# Side-chain substitutions in a minibinder against a primase/polymerase domain protein

The target was a protein from Mycobacteriales containing a bifunctional DNA primase/polymerase N-terminal domain, and the sequence used may represent a single domain.

Target sequence: MNEHTAGRAAADEGGGSLLDHALGYARAELAVLPLAPRGKVPVTEHGKGDATTDPQVIERWWQRDPLRNIGIRPQPGVVVLDVDPRNGGSLEALGMLPETWTARTGGGGWHVWFRCAGAVRGRLADADGVDIKTHSGYVVAPPSVHSSGDRYRWLNRAPIAMLPEHLRERVRVPAAVRPAGRVSARSASSGAGLVRAVAEAQPGQRNSVLFWAASCAWREGGDAAVLDALTDAGVAVGLSLLEIERTLASAERRTL

Its site spanned a helix, strands and loops, where leucine, methionine and tryptophan side chains lay among charged residues. A 64-residue minibinder met this surface with its second and third helices and the loop between them.

Starting binder sequence: MSEPEIDLAELRRRIENGDIPPEDFKELRRQLLAVMARSRVGSPEDQEATRLWWALMRAEQALQ

Structure prediction before any mutation:
């Protein structure tokens, strides 16, 4: 994602339907998914995994229900600080912020977009009420309607800025948390060692090895490609999709 | 209760003219957050307080 993408998406916020805006995000190369009207719950079978830029798919989603809210799945290397005052979040807790793509949420908070590569925490360190949304999740996008009835709004058309230096330790997971020799040396290709461990798991150990591998993947930022590959490896060694989904969900809750 | 009522139109003028003493930025931003907290999300008051909050952030950065 680049500066021009953010500017174009903000410029397309004018009037128009939720479908018009979803198509605008897709033209700006932002993957979208439909959410429940006035809500945050994905309405598709695979949730954020169904996020797309395909206009034909997007048209069908909003033709079925034009009141569906819009989710955007950030690209890898992009994070969104989700500041929620109802949970104690405050913009002041973030310190000095550069101009960057920012939305006012319908719940009275903010989505503040930054570029930040590498594994990140689920919540901002040393702060209340600030979650960190990544490619492993999604955010509700303007002009969606919050359950309160108020709309999400873009505040500017600024490009997505680099995460300021003073926030890096509060956002990024320290490298020492990862098992360096097991993953980093071979994970230039997104967790191949984790996938291999699942594929080689002995009978009777497959769920526990999958749980361990998924936990490592979530600690490293929840890379969707790695999680998908772990799912495929689980199926290949004989786990059911239900078992895999349960195990991945358990690993996510424990790690995030 | 005792919080000073902030005049958004006057603050807007001061920001546009560069008339904000550096020591006042943090307190003015805090007052704007209080305006947002007591305003309906998306109301004219909320939108102006939000816009001014970010304007103060930019003005403060320009001094550093």
């Amino acid at each position: 994602m680049n500066e021009h993408t953010a500017g174009r998406a903000a410029a397309d916020e004018g009037g128009g339907s939720l479908l018009d805006h979803a198509l605008g995000y897709a033209r700006a190369e932002l993957a979208v998914l439909p959410l429940a009207p006035r809500g945050k719950v994905p309405v598709t079978e695979h949730g954020k995994g169904d996020a797309t830029t395909d206009p034909q798919v997007i048209e069908r989603w909003w033709q079925r229900d034009p009141l569906r809210n819009i989710g955007i799945r950030p690209q890898p290397g992009v994070v969104v600080l989700d500041v929620d005052p109802r949970n104690g979040g405050s913009l002041e807790a973030l310190g000095m912020l550069p101009e960057t793509w920012t939305a006012r949420t319908g719940g009275g908070g903010w989505h503040v977009w930054f570029r930040c590569a590498g594994a990140v925490r689920g919540r901002l360190a040393d702060a209340d009420g600030v979650d960190i949304k990544t490619h492993s999740g999604y955010v509700v996008a303007p002009p969606s309607v919050h359950s309160s009835g108020d709309r999400y709004r873009w505040l500017n058309r600024a490009p997505i800025a680099m995460l300021p230096e003073h926030l890096r330790e509060r956002v990024r997971v320290p490298a020492a948390v990862r098992p360096a020799g097991r993953v980093s040396a071979r994970s230039a290709s997104s967790g191949a060692g984790l996938v291999r461990a699942v594929a080689e798991a002995q009978p009777g150990q497959r769920n526990s090895v999958l749980f361990w591998a998924a936990s490592c993947a979530w600690r490293e930022g929840g890379d969707a490609a790695v999680l998908d590959a772990l799912t495929d490896a689980g199926v290949a060694v004989g786990l059911s999709l239900l078992e895999i989904e349960r195990t991945l969900a358990s690993a996510e809750r424990r790690t995030l | 209760m005792s919080e000073p009522e902030i005049d958004l139109a006057e603050l807007r003028r001061r920001i546009e003219n560069g008339d904000i003493p550096p020591e006042d930025f943090k307190e003015l931003r805090r007052q704007l957050l209080a305006v947002m907290a007591r305003s309906r999300v998306g109301s004219p008051e909320d939108q102006e307080a939000t816009r001014l909050w970010w304007a103060l952030m930019r003005a403060e950065q320009a001094l550093q």

All structures and binding outcomes described here were predicted by computation, not measured. Each variant was compared with the parent sequence, the best design up to that point, and a substitution was carried forward only where stated.

1. Introducing glutamate 60 to phenylalanine into helix 3 sharply lowered the binder's predicted affinity. Glu60 had rested against target Met96, whereas the variant could not be placed reliably on the target. Aromatic rings often pair well with methionine, but this one may have been too bulky or rigid for the position.

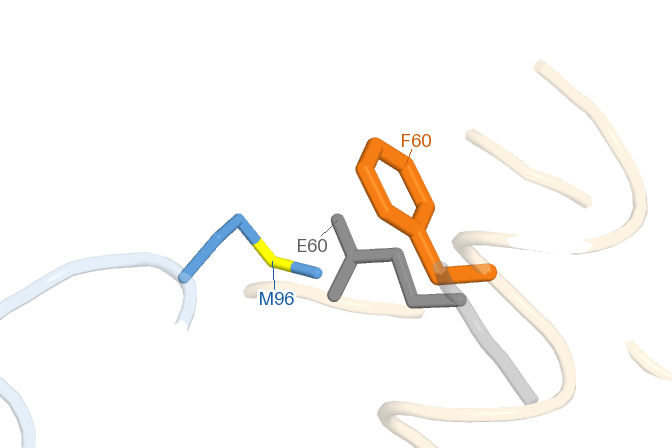
Glutamate 60 to phenylalanine beside target Met96, with the old side chain in gray, the new one in orange and the target's residues in blue. Here and below, any dashes link polar atoms that lie close in one sampled model; some don't hold up in repeat predictions, and the text doesn't count them.

2. The variant carrying tryptophan 54 to phenylalanine behaved as a severely compromised binder in the prediction. From helix 3, Trp54 had covered target Leu91, Leu97, Thr102 and Leu155. No dependable binding arrangement emerged with phenylalanine, whose single ring probably could not span this largely hydrophobic patch.

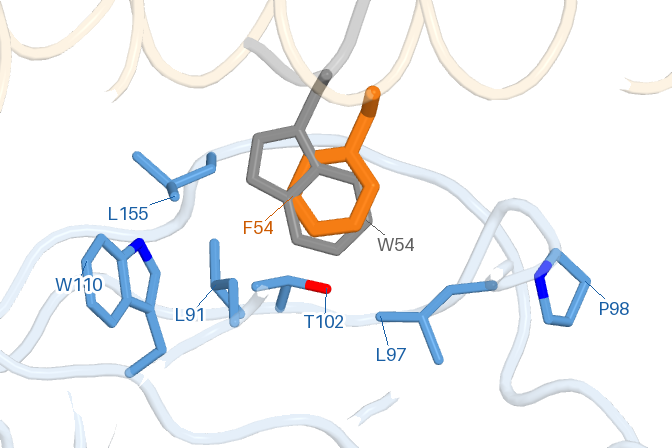
Tryptophan 54 to phenylalanine among target Leu91, Leu97, Thr102 and Leu155.

3. Applied to the same parent sequence, tryptophan 54 to tyrosine was predicted to be highly detrimental to binding. The binder's placement again became uncertain, suggesting that a hydroxyl on the smaller ring could not replace tryptophan's broad contact with the target leucines.

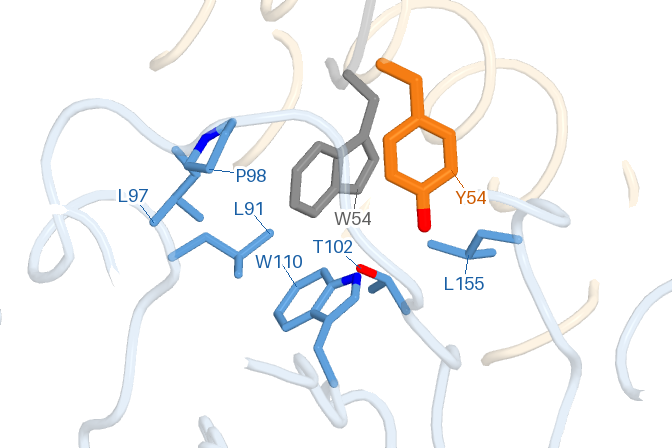
Tryptophan 54 to tyrosine, overlaid on the parent's pose near target Leu91, Leu97, Thr102 and Leu155.

4. Given glutamate 60 to glutamine, the variant was expected to surpass the parent sequence in binding. Gln60 lay against target Met96 just as glutamate had, so the contacts alone did not explain the gain. Together with the phenylalanine result, this suggested a preference for a flexible, uncharged side chain of about the original size. Gln60 was carried forward.

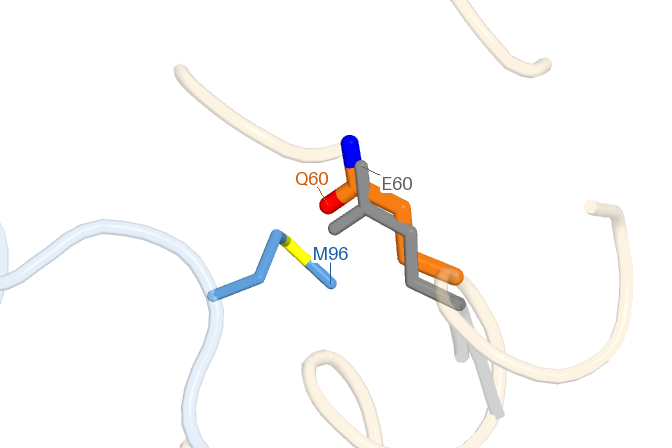
Glutamate 60 to glutamine next to target Met96.

5. Introducing tryptophan 54 to phenylalanine, now alongside Gln60, greatly reduced the computed affinity. In this parent sequence Trp54 touched target Leu97 and Thr102, and its replacement left no convincing complex. The need for the larger ring system apparently persisted.

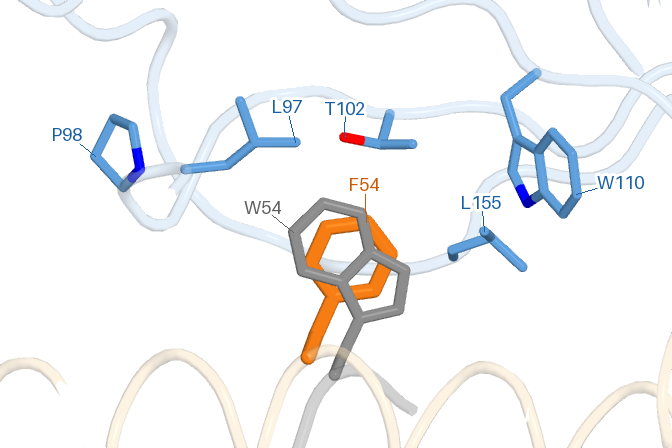
Tryptophan 54 to phenylalanine near target Leu97, Pro98, Thr102, Trp110 and Leu155.

6. The arginine 40 to methionine variant was modelled as a much poorer binder. Arg40, in the connecting loop, had leaned on target Asp150 and formed a salt bridge with it. Methionine is also long and flexible but lacks the positive charge, which may explain why the variant found no reliable position.

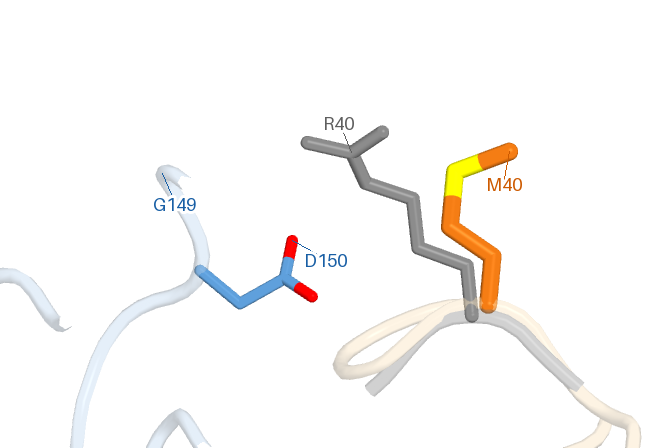
Arginine 40 to methionine, superimposed on the parent's pose beside target Gly149 and Asp150.

7. Applied to helix 3, glutamine 61 to glutamate was predicted to be detrimental to binding. Gln61 had contacted target Met96 and hydrogen-bonded to the backbone of target Leu97, while Glu61 only grazed both. Glutamine's amide can donate a hydrogen bond and a carboxylate cannot, a likely reason that the similar shape was not enough.

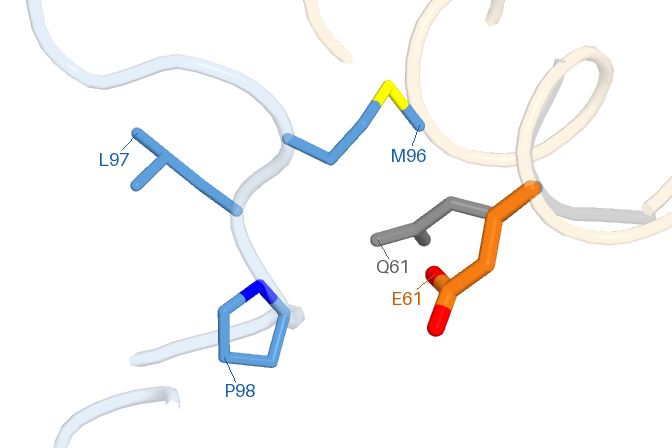
Glutamine 61 to glutamate alongside target Met96, Leu97 and Pro98.

8. Given threonine 50 to asparagine, the variant was expected to bind far better than the parent sequence. Asn50, in helix 3, preserved threonine's contact with target Leu155 and added a hydrogen bond to target Trp110. The amide extends farther than threonine's hydroxyl, which plausibly brought this partner within reach. Asn50 joined Gln60 in the parent sequence.

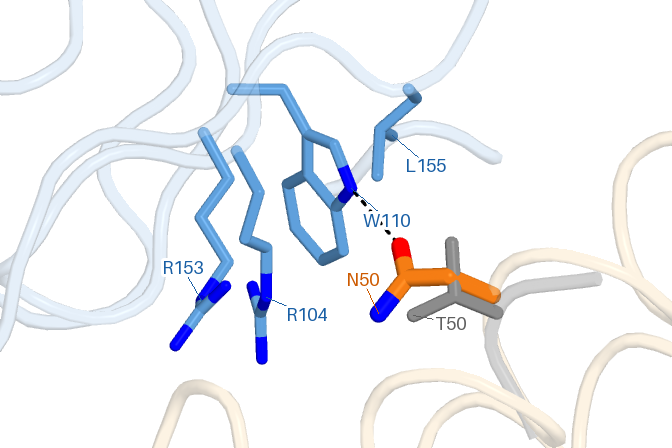
Threonine 50 to asparagine with target Arg104, Trp110, Arg153 and Leu155.

9. Introducing tryptophan 53 to tyrosine into helix 3 left the predicted affinity about the same. Tyr53 retained the contact with target Leu91 and the hydrogen bond to target Glu92, and also nestled against that glutamate. Elsewhere, binder Trp54 gained contact with target Leu91, while binder Met57 lost contact with target Leu97. Either aromatic hydrogen-bond donor seemed adequate, and the parent sequence kept Trp53.

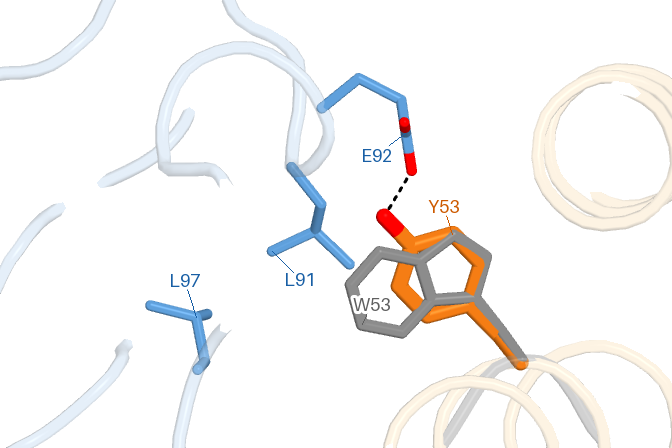
Tryptophan 53 to tyrosine near target Leu91, Glu92 and Leu97.

10. The arginine 29 to lysine variant behaved as a weaker binder in the prediction. From helix 2, Arg29 had lain against target Glu92 in a salt bridge, but Lys29 merely brushed target Met96. The hydrogen bond from binder Trp53 to target Glu92 also disappeared. Since the charge was unchanged, arginine's reach and forked end probably mattered.

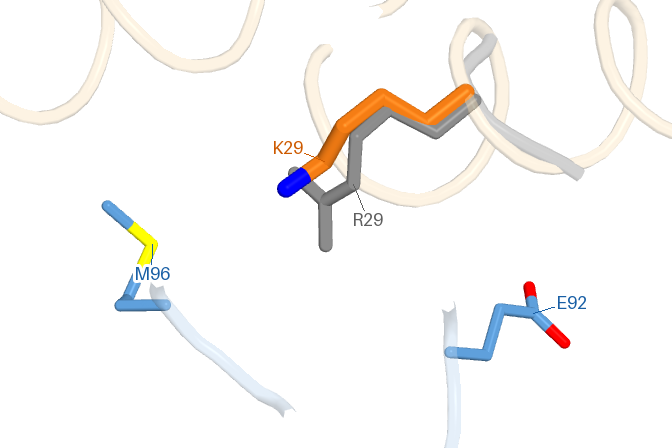
Arginine 29 to lysine with target Glu92 and Met96.

11. Applied to helix 2, leucine 33 to valine was predicted to be very damaging to binding. Leu33 had fitted against target Glu92 and Trp110, whereas Val33 scarcely reached the former and lost the latter. Binder Trp53 gained packing against target Glu92, but this apparently could not offset the shorter side chain, which is also less favorable in a helix.

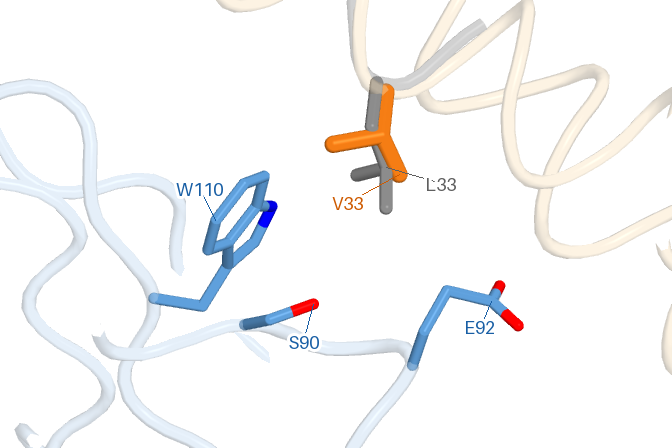
Leucine 33 to valine near target Ser90, Glu92 and Trp110.

12. Given leucine 33 to lysine, the variant was expected to fall far short of the parent sequence in binding. The binder adopted a different pose, with Lys33 touching target Glu99 and Ala158 and forming a salt bridge to that glutamate. The new ion pair thus came at the expense of the original arrangement, which seemed to need leucine's nonpolar bulk against target Glu92 and Trp110.

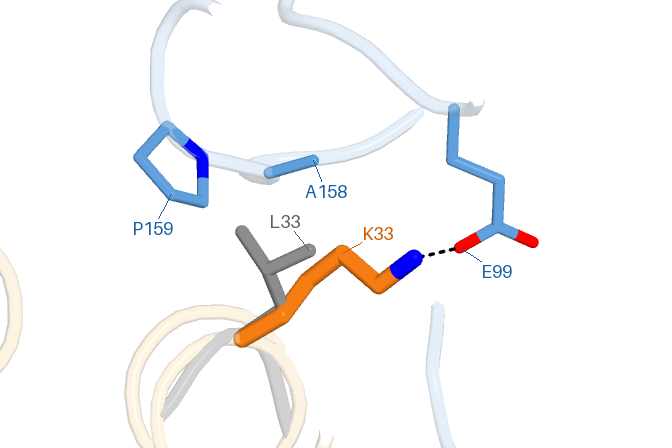
Leucine 33 to lysine near target Glu99, Ala158 and Pro159, with the parent overlaid on the variant's pose.

13. Introducing methionine 36 to threonine into helix 2 raised the predicted affinity. Thr36 maintained methionine's contact with target Trp110 and gained a backbone hydrogen bond with target Arg104. The smaller residue may have allowed a closer approach without sacrificing packing. Thr36 was carried forward with Asn50 and Gln60.

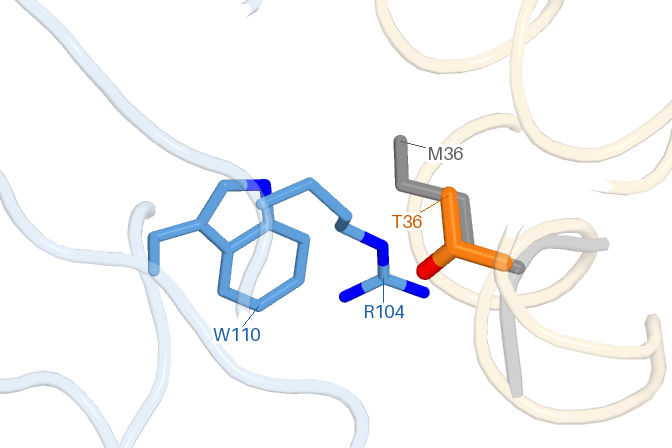
Methionine 36 to threonine beside target Arg104 and Trp110.

14. The aspartate 46 to arginine variant was modelled as a greatly impaired binder. Asp46, in helix 3, had formed a salt bridge with target Arg104, and no well-defined complex was obtained after the substitution. Reversing the charge presumably turned attraction into repulsion while adding bulk.

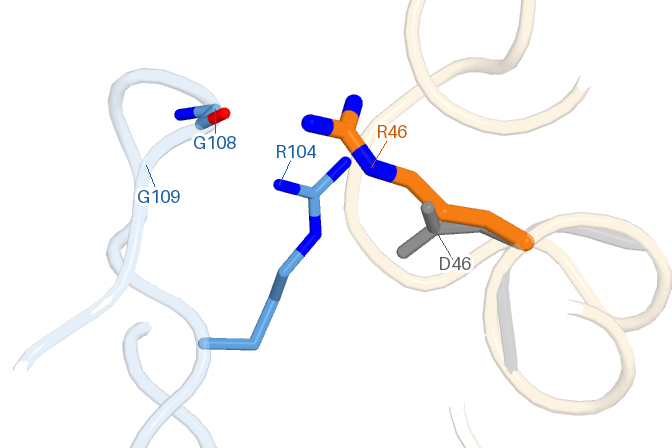
Aspartate 46 to arginine, placed on the parent's pose near target Arg104, Gly108 and Gly109.

15. Applied to helix 3, arginine 58 to glutamate was predicted to be strongly detrimental to binding. In the parent sequence, Arg58 made a salt bridge to target Glu99, a pairing absent from the starting model. The variant's position on the target was uncertain, probably because two negative charges would have faced each other.

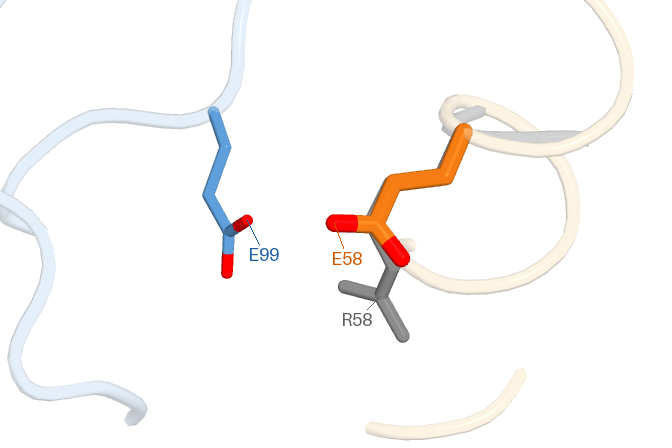
Arginine 58 to glutamate, overlaid on the parent's pose beside target Glu99.

The best design overall combined methionine 36 to threonine, threonine 50 to asparagine and glutamate 60 to glutamine. It was predicted to bind far better than the starting design, and its interface was modelled with confidence.

Final binder sequence: MSEPEIDLAELRRRIENGDIPPEDFKELRRQLLAVTARSRVGSPEDQEANRLWWALMRAQQALQ

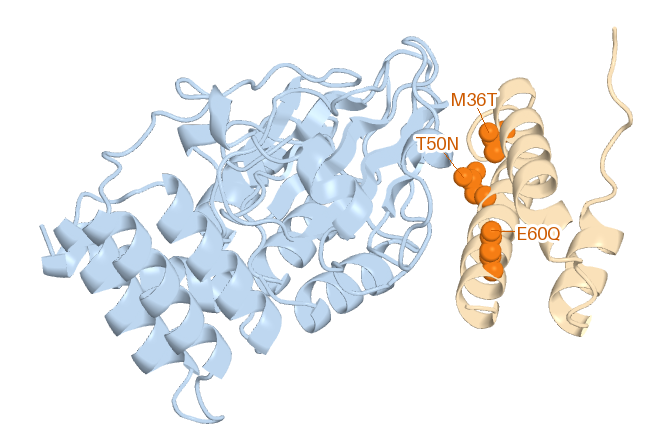
The final complex, with the target in pale blue, the binder in pale orange and the substituted side chains as orange spheres.

For this target, the predictions favored preserving the binder's hydrophobic packing, with Trp54 against target Leu97 and Thr102, and Leu33 against target Leu91, Glu92 and Trp110. They also favored complementary charges, pairing binder Arg29, Arg40, Asp46 and Arg58 with target Glu92, Asp150, Arg104 and Glu99, respectively.

The predicted gains all came from neutral polar residues in the binder: Asn50 hydrogen-bonding to target Trp110, a compact Thr36 by target Arg104 and Trp110, and Gln60 against target Met96. Binder position 61 likewise favored an amide for the backbone of target Leu97, while position 53 accepted either tryptophan or tyrosine. The binder changes to avoid were smaller rings at 54, valine or lysine at 33, phenylalanine at 60, glutamate at 60 or 61, and any that broke a salt bridge, even one as conservative as arginine 29 to lysine.